Engineer: The target is a winged helix-turn-helix transcriptional regulator from Planctomycetota, possibly just one domain of it.

Its sequence is: MTQVSKQPRRPMSPKQALTRRRPVDGLLDADLFKALGDRTRLRLVACLVKCARACTVSEIAECCSVDFSVVSRHLQLLERSGVLESNRTGRTVSYRVRGDELAAIFTGLAEAMSACGGCCGTRDSSAQPGKACC

The starting minibinder is: DDDDDDDKKSFFVFLWFLAFGKLVKLYKKNGGKLTKEEALKILEPASKAKGNPEDADELAEEIVSAGEKDFPKIAFAAMLEKLAQ

Folding the sequences together gives this model.
Amino acid sequence: MTQVSKQPRRPMSPKQALTRRRPVDGLLDADLFKALGDRTRLRLVACLVKCARACTVSEIAECCSVDFSVVSRHLQLLERSGVLESNRTGRTVSYRVRGDELAAIFTGLAEAMSACGGCCGTRDSSAQPGKACC
Amino acid sequence: DDDDDDDKKSFFVFLWFLAFGKLVKLYKKNGGKLTKEEALKILEPASKAKGNPEDADELAEEIVSAGEKDFPKIAFAAMLEKLAQ
């Protein structure tokens, strides 16, 4: 009577979609932007940019006038999000801003948001000059 | 409604540093130069979205007048400090 056919089921769940890796997923990491969405964390990063070297937790806490235990927790979060890099020398942990990597991330984001950006001129060895490389 | 402040902050942080990425890209494309007018065009939308449109002019002037070889570092620091205020 009715010729309704069952649609093939999609095996992908919302959880499965969230765990799939895509090239753009590394550029649009929400944890990075959430880490920079706190006034205290922004001040800590600004202090570290001015420091221009790896600084210990004590040095950062003194520079920014923020309690040591609070600073340590924020710095760990900033490291996990990719803003800071830690170095361990003996028992001392120091942090530095990953300035060059962050600049590359944000410029790569700007390129990805542009139409056709990011794939021009590198697809095949026969790439043509001009537009529409992908 | 007023309680989604974290998501709103993340969106403004995204727009803010997207503008930073555009500044660095344009600076490199121009061979190491950026005019105040060019910087303003990139910074104005993010500053308006943040609610402080005058920040774009101040930031553009500060970044362009510094004119250092380490433009990405200088622009990053200036934009961090403005956002932290």

How does the binder sit?

Analyst: Every structure and binding outcome here comes from a prediction of the interface, not a measurement. On binder helix 1, Val13, Phe14, Phe17, Leu18 and Phe20 cover a hydrophobic surface that includes target Phe33, Leu36, Phe106, Leu109 and Met113. Farther along, binder Val24 and Lys25 meet target Thr107 and Glu111.

On binder helix 4, Phe76 lies against target Val49, Leu102 and Phe106. Binder Leu80 covers target Val45 and Ala46, binder Leu83 and Ala84 rest on target Leu42, and binder Glu81 forms a salt bridge with target Lys50. This design is the incumbent until a variant outranks it.

Engineer: Does the F17W variant enhance binding to the target?

Analyst: No, predicted binding is about the same. Binder Phe17 touches target Leu36 and Phe106, while tryptophan keeps only Phe106. The larger ring appears tolerated but brings no advantage, so the incumbent stays.

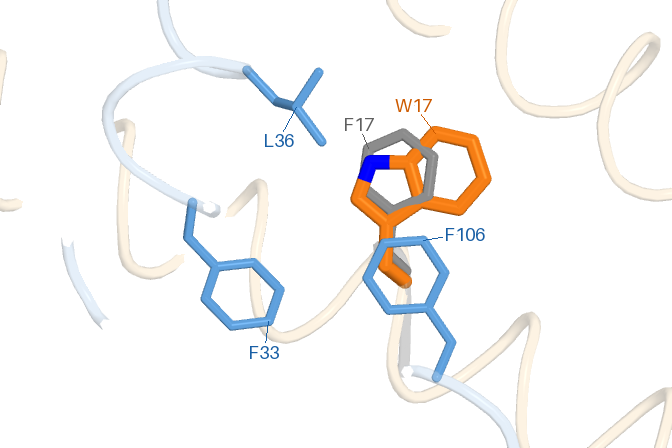
F17W is shown near target Phe33, Leu36 and Phe106, with the old side chain gray, the new one orange and target residues blue. In every panel, a dashed line is a polar contact in that particular model; the text follows the consensus of the predictions, so the two can differ.

Engineer: What would you expect from A84L?

Analyst: Expect weaker binding, likely. Binder Ala84 rests on target Leu42 near the end of helix 4. Leucine keeps that contact, reaches target Arg43 and makes a backbone hydrogen bond to target Arg39. Those additions don't explain the decline, though the site may suit a smaller side chain. Alanine stays.

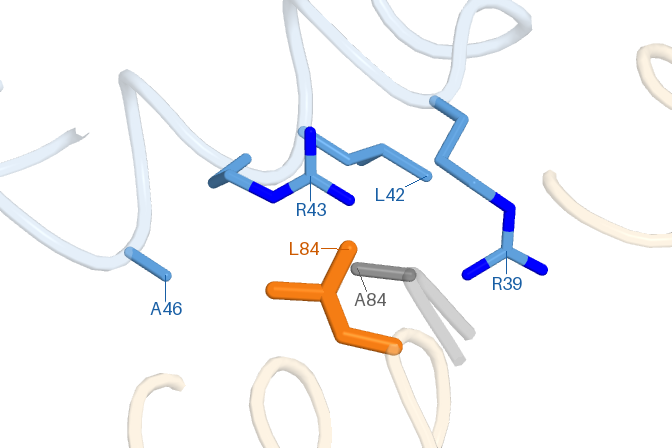
A84L is shown with target Arg39, Leu42, Arg43 and Ala46.

Engineer: Is F17M likely to be harmful to binding?

Analyst: No, it is predicted to be beneficial. Binder residue 17 keeps target Phe106 and trades target Leu36 for Phe33. Elsewhere, binder Lys9, Ala77 and Glu81 pick up target Gly37, Val49 and Ala46, respectively. Methionine is hydrophobic and flexible, so it may settle between the target's aromatic rings more easily than a rigid ring does. F17M joins the incumbent.

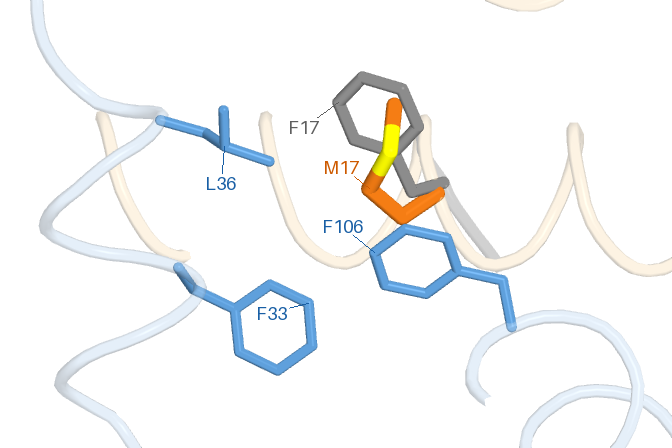
F17M is shown with target Phe33, Leu36 and Phe106.

Engineer: F14Y/A77F: good idea or bad idea for binding?

Analyst: Bad idea; predicted binding drops sharply. In the incumbent, binder Phe14 touches target Phe33 and Leu109, and binder Ala77 sits against target Val49 and Lys50. The variant cannot be placed reliably, so its contacts are unknown. A hydroxyl in a greasy patch or a ring in alanine's space could each be costly. Neither replacement is kept.

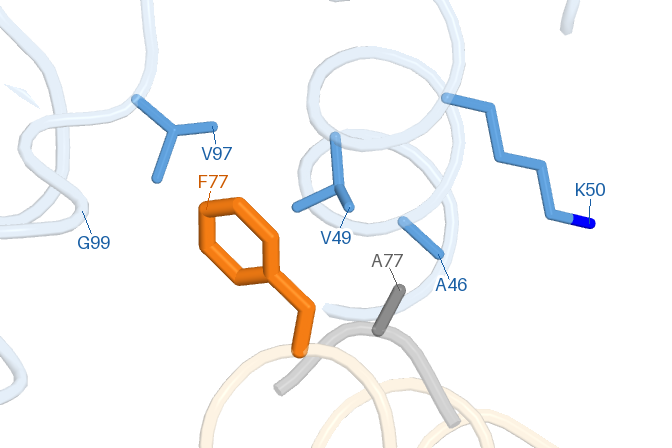
A77F is shown with target Ala46, Val49, Lys50 and Val97.

Engineer: Will K9Y/L80I let the binder engage the target more strongly?

Analyst: No, less strongly, as modelled. Binder Lys9 touches target Gly37, and tyrosine extends to Asp38, Arg39 and Leu42 as well. Binder Ile80 keeps leucine's contacts with target Leu42, Val45 and Ala46. Packing shifts elsewhere, with some gains, but binder Val13, Val24 and Lys73 lose target Phe33, Thr107 and Val49, respectively. Either replacement could be disturbing the fit, and the incumbent stays.

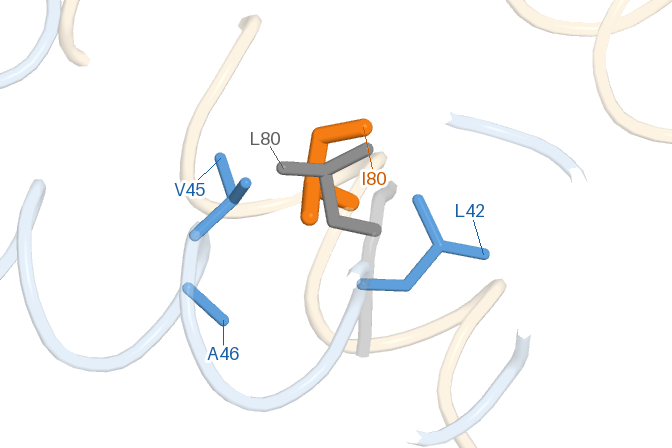
L80I is shown with target Leu42, Val45 and Ala46.

Engineer: Could K9M/V13A boost the binder's affinity?

Analyst: Yes, it boosts predicted binding. Binder Met9 keeps lysine's contact with target Gly37 and adds Arg39. Binder Ala13 keeps target Leu36 but gives up Phe33, and the backbone of binder Ala84 gains a hydrogen bond to target Arg43. Removing a positive charge beside an arginine may help, though neither replacement can be credited alone. Both enter the incumbent.

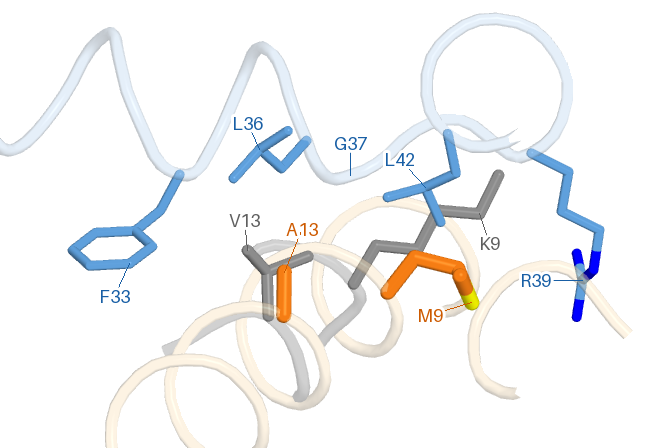
K9M/V13A is shown with target Phe33, Leu36, Gly37, Arg39 and Leu42.

Engineer: Does the S10L/F76Y variant enhance binding?

Analyst: No, it greatly reduces predicted binding. Binder Ser10 only grazes target Phe33, Lys34 and Gly37, whereas leucine settles against Phe33 and Lys34. Binder Tyr76 meets target Val49, Leu102 and Phe106, just as phenylalanine does. The contacts don't account for so large a drop. Burying tyrosine's hydroxyl among nonpolar residues is a plausible cost, but the leucine could also be responsible. Both are dropped.

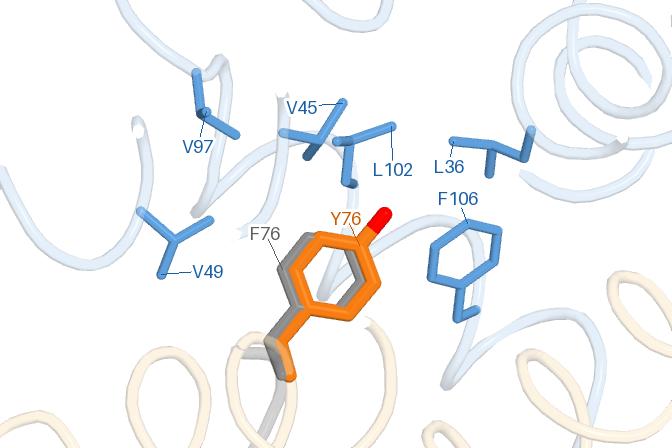
F76Y is shown with target Val45, Val49, Leu102 and Phe106.

Engineer: What would you expect if F76M were applied?

Analyst: Expect roughly unchanged binding. Binder Met76 keeps target Val49 and Leu102 but loses the ring's contact with Phe106. That suggests this patch can accept a sizeable nonpolar side chain that isn't aromatic. With no clear gain, the incumbent keeps Phe76.

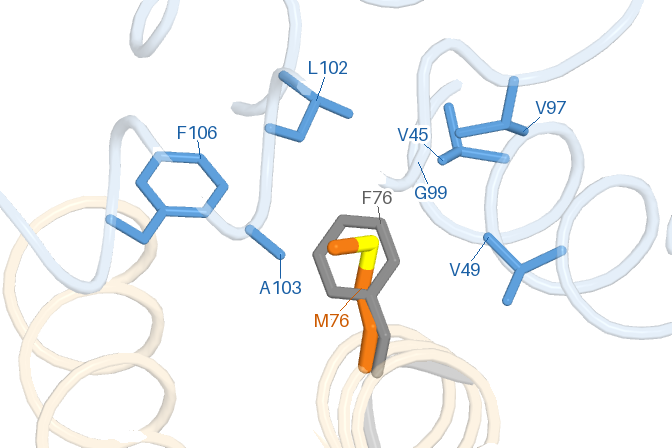
F76M is shown with target Val45, Val49, Leu102 and Phe106.

Engineer: Is S10H/M17F likely to harm binding?

Analyst: Yes, it is predicted to be harmful. Binder His10 leans on target Gly37, which serine only brushes. Binder Phe17 keeps target Leu36 and Phe106 but exchanges Phe33 for Leu42, while binder Ala13 loses target Leu36. The returning ring may unsettle nearby packing, although this pair doesn't separate its effect from histidine's. The incumbent stands.

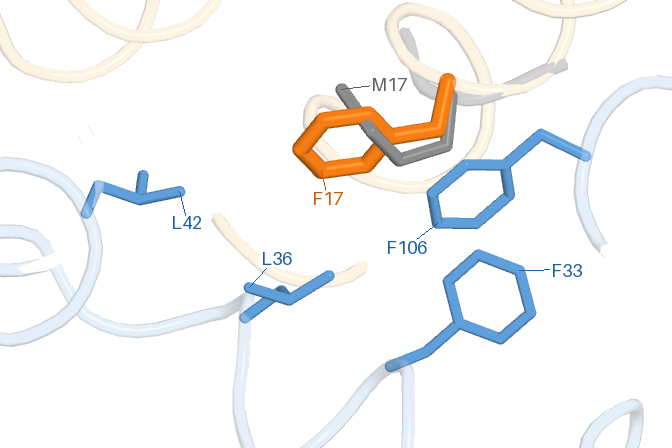
M17F, from the S10H/M17F variant, is shown with target Phe33, Leu36, Leu42 and Phe106.

Engineer: And M17F alone: good idea or bad idea?

Analyst: Bad idea; computed binding drops. In this incumbent, binder Met17 touches target Phe33, Leu36 and Phe106. Phenylalanine retains them all and adds Leu42, yet fares worse even without the histidine. How comfortably the side chain fits seems to matter more than how widely it reaches. Methionine stays.

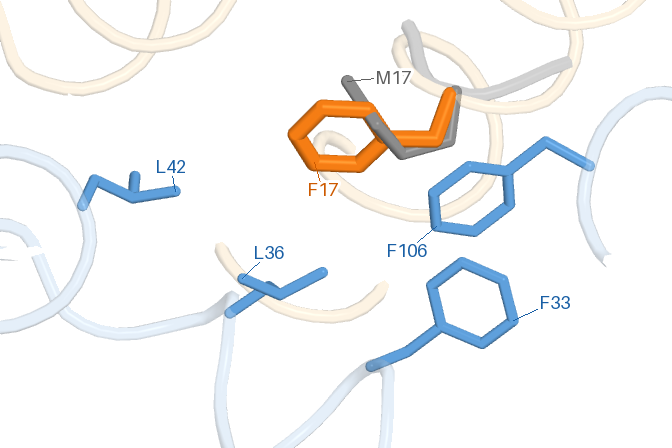
M17F is shown with target Phe33, Leu36, Leu42 and Phe106.

Engineer: Will F76N/A84F let the binder engage more strongly?

Analyst: No, far less strongly in the prediction, with no dependable bound arrangement. Asparagine puts a short polar group where binder Phe76 covers target Val49, Leu102 and Phe106. Phenylalanine adds bulk where binder Ala84 nestles against target Leu42 and Arg43, its backbone hydrogen-bonded to target Arg39 and Arg43. Lost hydrophobic burial, crowding or both may be at fault. Neither replacement carries forward.

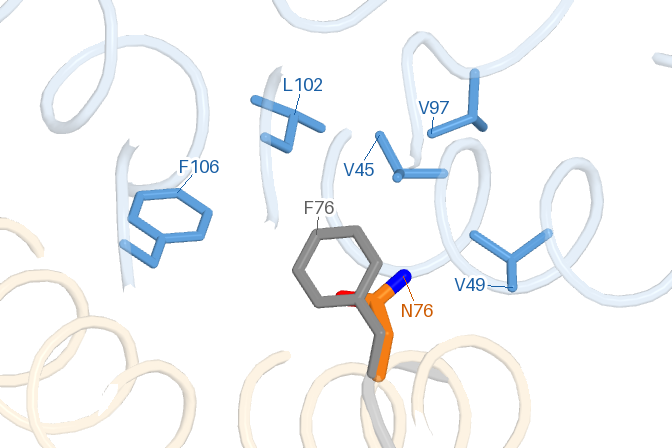
F76N is laid onto the earlier design's pose, beside target Val45, Val49, Leu102 and Phe106.

Engineer: Could Q85E boost affinity?

Analyst: No, predicted binding stays level. Gln85, the binder's last residue, makes only glancing contact with target Arg39, and glutamate does the same. Opposite charges could attract, but no salt bridge appears, perhaps because the chain end is mobile. Glutamine stays.

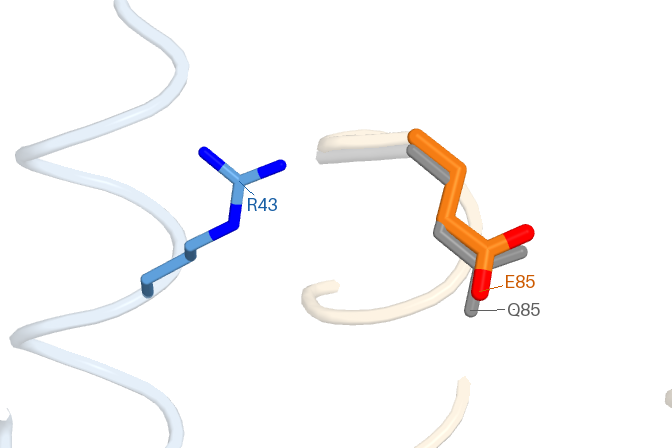
Q85E is shown with target Arg43.

Engineer: Does the M17V/L18R variant enhance binding?

Analyst: No, predicted binding falls steeply, and no trustworthy placement emerges. In the incumbent, binder Met17 reaches target Phe33, Leu36 and Phe106, while binder Leu18 covers target Leu109, Ala110 and Met113. Valine is shorter and less suited to a helix, and arginine brings charge to a nonpolar patch. Either could undermine this central packing, so the incumbent stays.

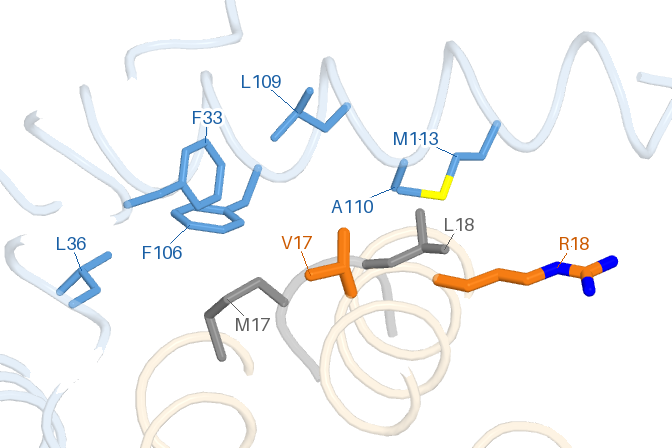
M17V/L18R is shown with target Phe33, Leu36, Phe106, Leu109, Ala110 and Met113.

Engineer: What would you expect from A13V/L18I?

Analyst: Expect about the same binding. Binder Val13 adds target Phe33 to alanine's contact with Leu36. Binder Ile18 holds target Leu109 and Met113 but loses Ala110. These conservative replacements may each be tolerated, or their effects may cancel. Neither is adopted.

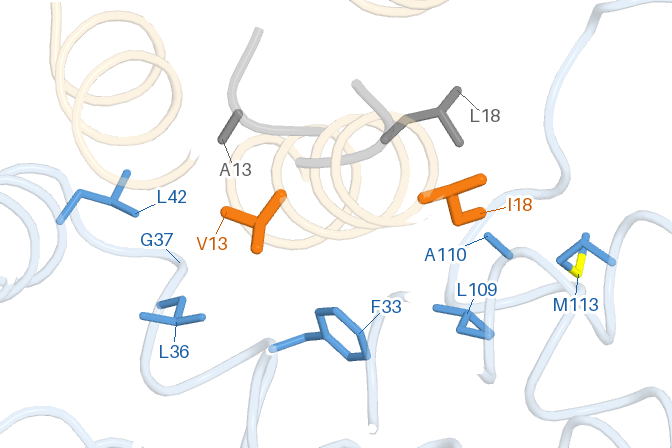
A13V/L18I is shown with target Phe33, Leu36, Leu109, Ala110 and Met113.

Engineer: Is L18I/A84S likely to be harmful?

Analyst: No, it is predicted to be neutral. Of leucine's partners, binder Ile18 now keeps only target Leu109. Binder Ser84 lies against target Arg39 and Leu42 without alanine's backbone hydrogen bonds, while the backbone of binder Gln85 picks up a bond to target Arg39. That exchange may compensate, and serine is probably small enough to fit. The incumbent is unchanged.

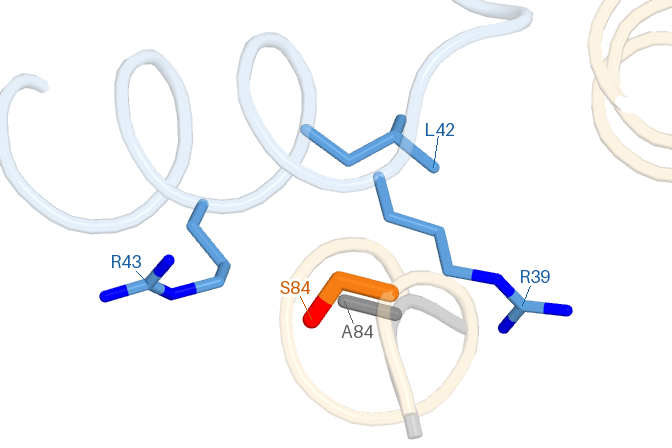
A84S is shown with target Arg39, Leu42 and Arg43.

Engineer: D2H/K25L: good idea or bad idea?

Analyst: Good idea; predicted affinity rises. Binder Lys25 touches only target Glu111, whereas leucine also covers Thr107 and Ala110, plausibly extending helix 1's nonpolar packing. Binder residue 2 has no persistent target contact as aspartate or histidine. The contacts point toward leucine, but a contribution from D2H cannot be excluded. Both join the incumbent.

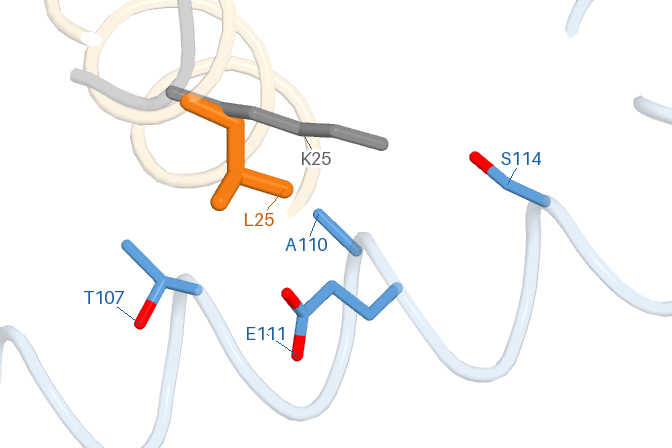
K25L is shown with target Thr107, Ala110, Glu111 and Ser114.

Engineer: Will A13Y/A84E let the binder engage more strongly?

Analyst: No, much less strongly, as modelled, and its position on the target becomes uncertain. In the incumbent, binder Ala13 sits against target Leu36, and binder Ala84 touches target Leu42 while its backbone bonds to target Arg39. Tyrosine may be too bulky, and glutamate may fit poorly beside the target's leucine despite the nearby arginines. Their effects can't be separated, and both alanines stay.

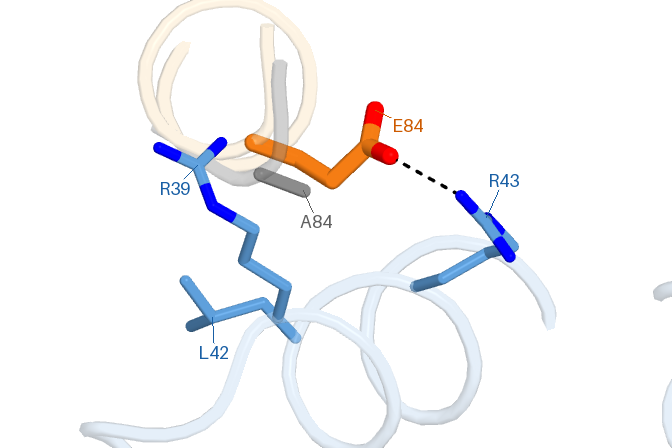
A84E is shown with target Arg39, Leu42 and Arg43.

Engineer: Which design is best overall?

Analyst: The incumbent carrying D2H/K9M/V13A/F17M/K25L. Its predicted binding is far better than the starting design's, and its interface is modelled with confidence.

Its sequence is: DHDDDDDKMSFFAFLWMLAFGKLVLLYKKNGGKLTKEEALKILEPASKAKGNPEDADELAEEIVSAGEKDFPKIAFAAMLEKLAQ

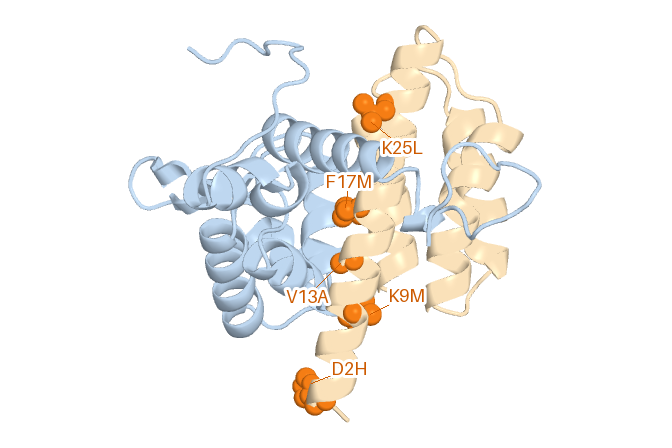
The whole final complex is shown with the target pale blue, the binder pale orange and side chains that differ from the start as orange spheres.

Engineer: What does this target want from a binder?

Analyst: The predictions favor a hydrophobic face built from helices 1 and 4. On helix 1, binder Phe14, Met17 and Leu18 cover the surface around target Phe33, Leu36, Phe106 and Leu109. Flexible methionine over phenylalanine at binder position 17 is the best-supported preference. Paired replacements suggest methionine at 9, alanine or valine at 13, leucine or isoleucine at 18, and leucine at 25.

On helix 4, they favor phenylalanine or methionine at binder position 76, against target Val49 and Leu102, and a small residue at 84 and possibly 77. Binder Leu80 and Leu83 continue the nonpolar face. At the rim, binder Asp5 and Glu81 form salt bridges with target Arg39 and Lys50, respectively, and the binder's terminal backbone hydrogen-bonds to target Arg39. Like charges remain close, binder Asp6 to target Asp38 and binder Lys50 to target Arg39, at an untested cost.

The predictions argue against bulk at binder position 84. Less certainly, since the evidence comes from pairs, they discourage large rings at 13 and 77 and polar or charged groups at 14, 18 and 76. They favor side chains that fit the available space, even over ones that touch more of the target.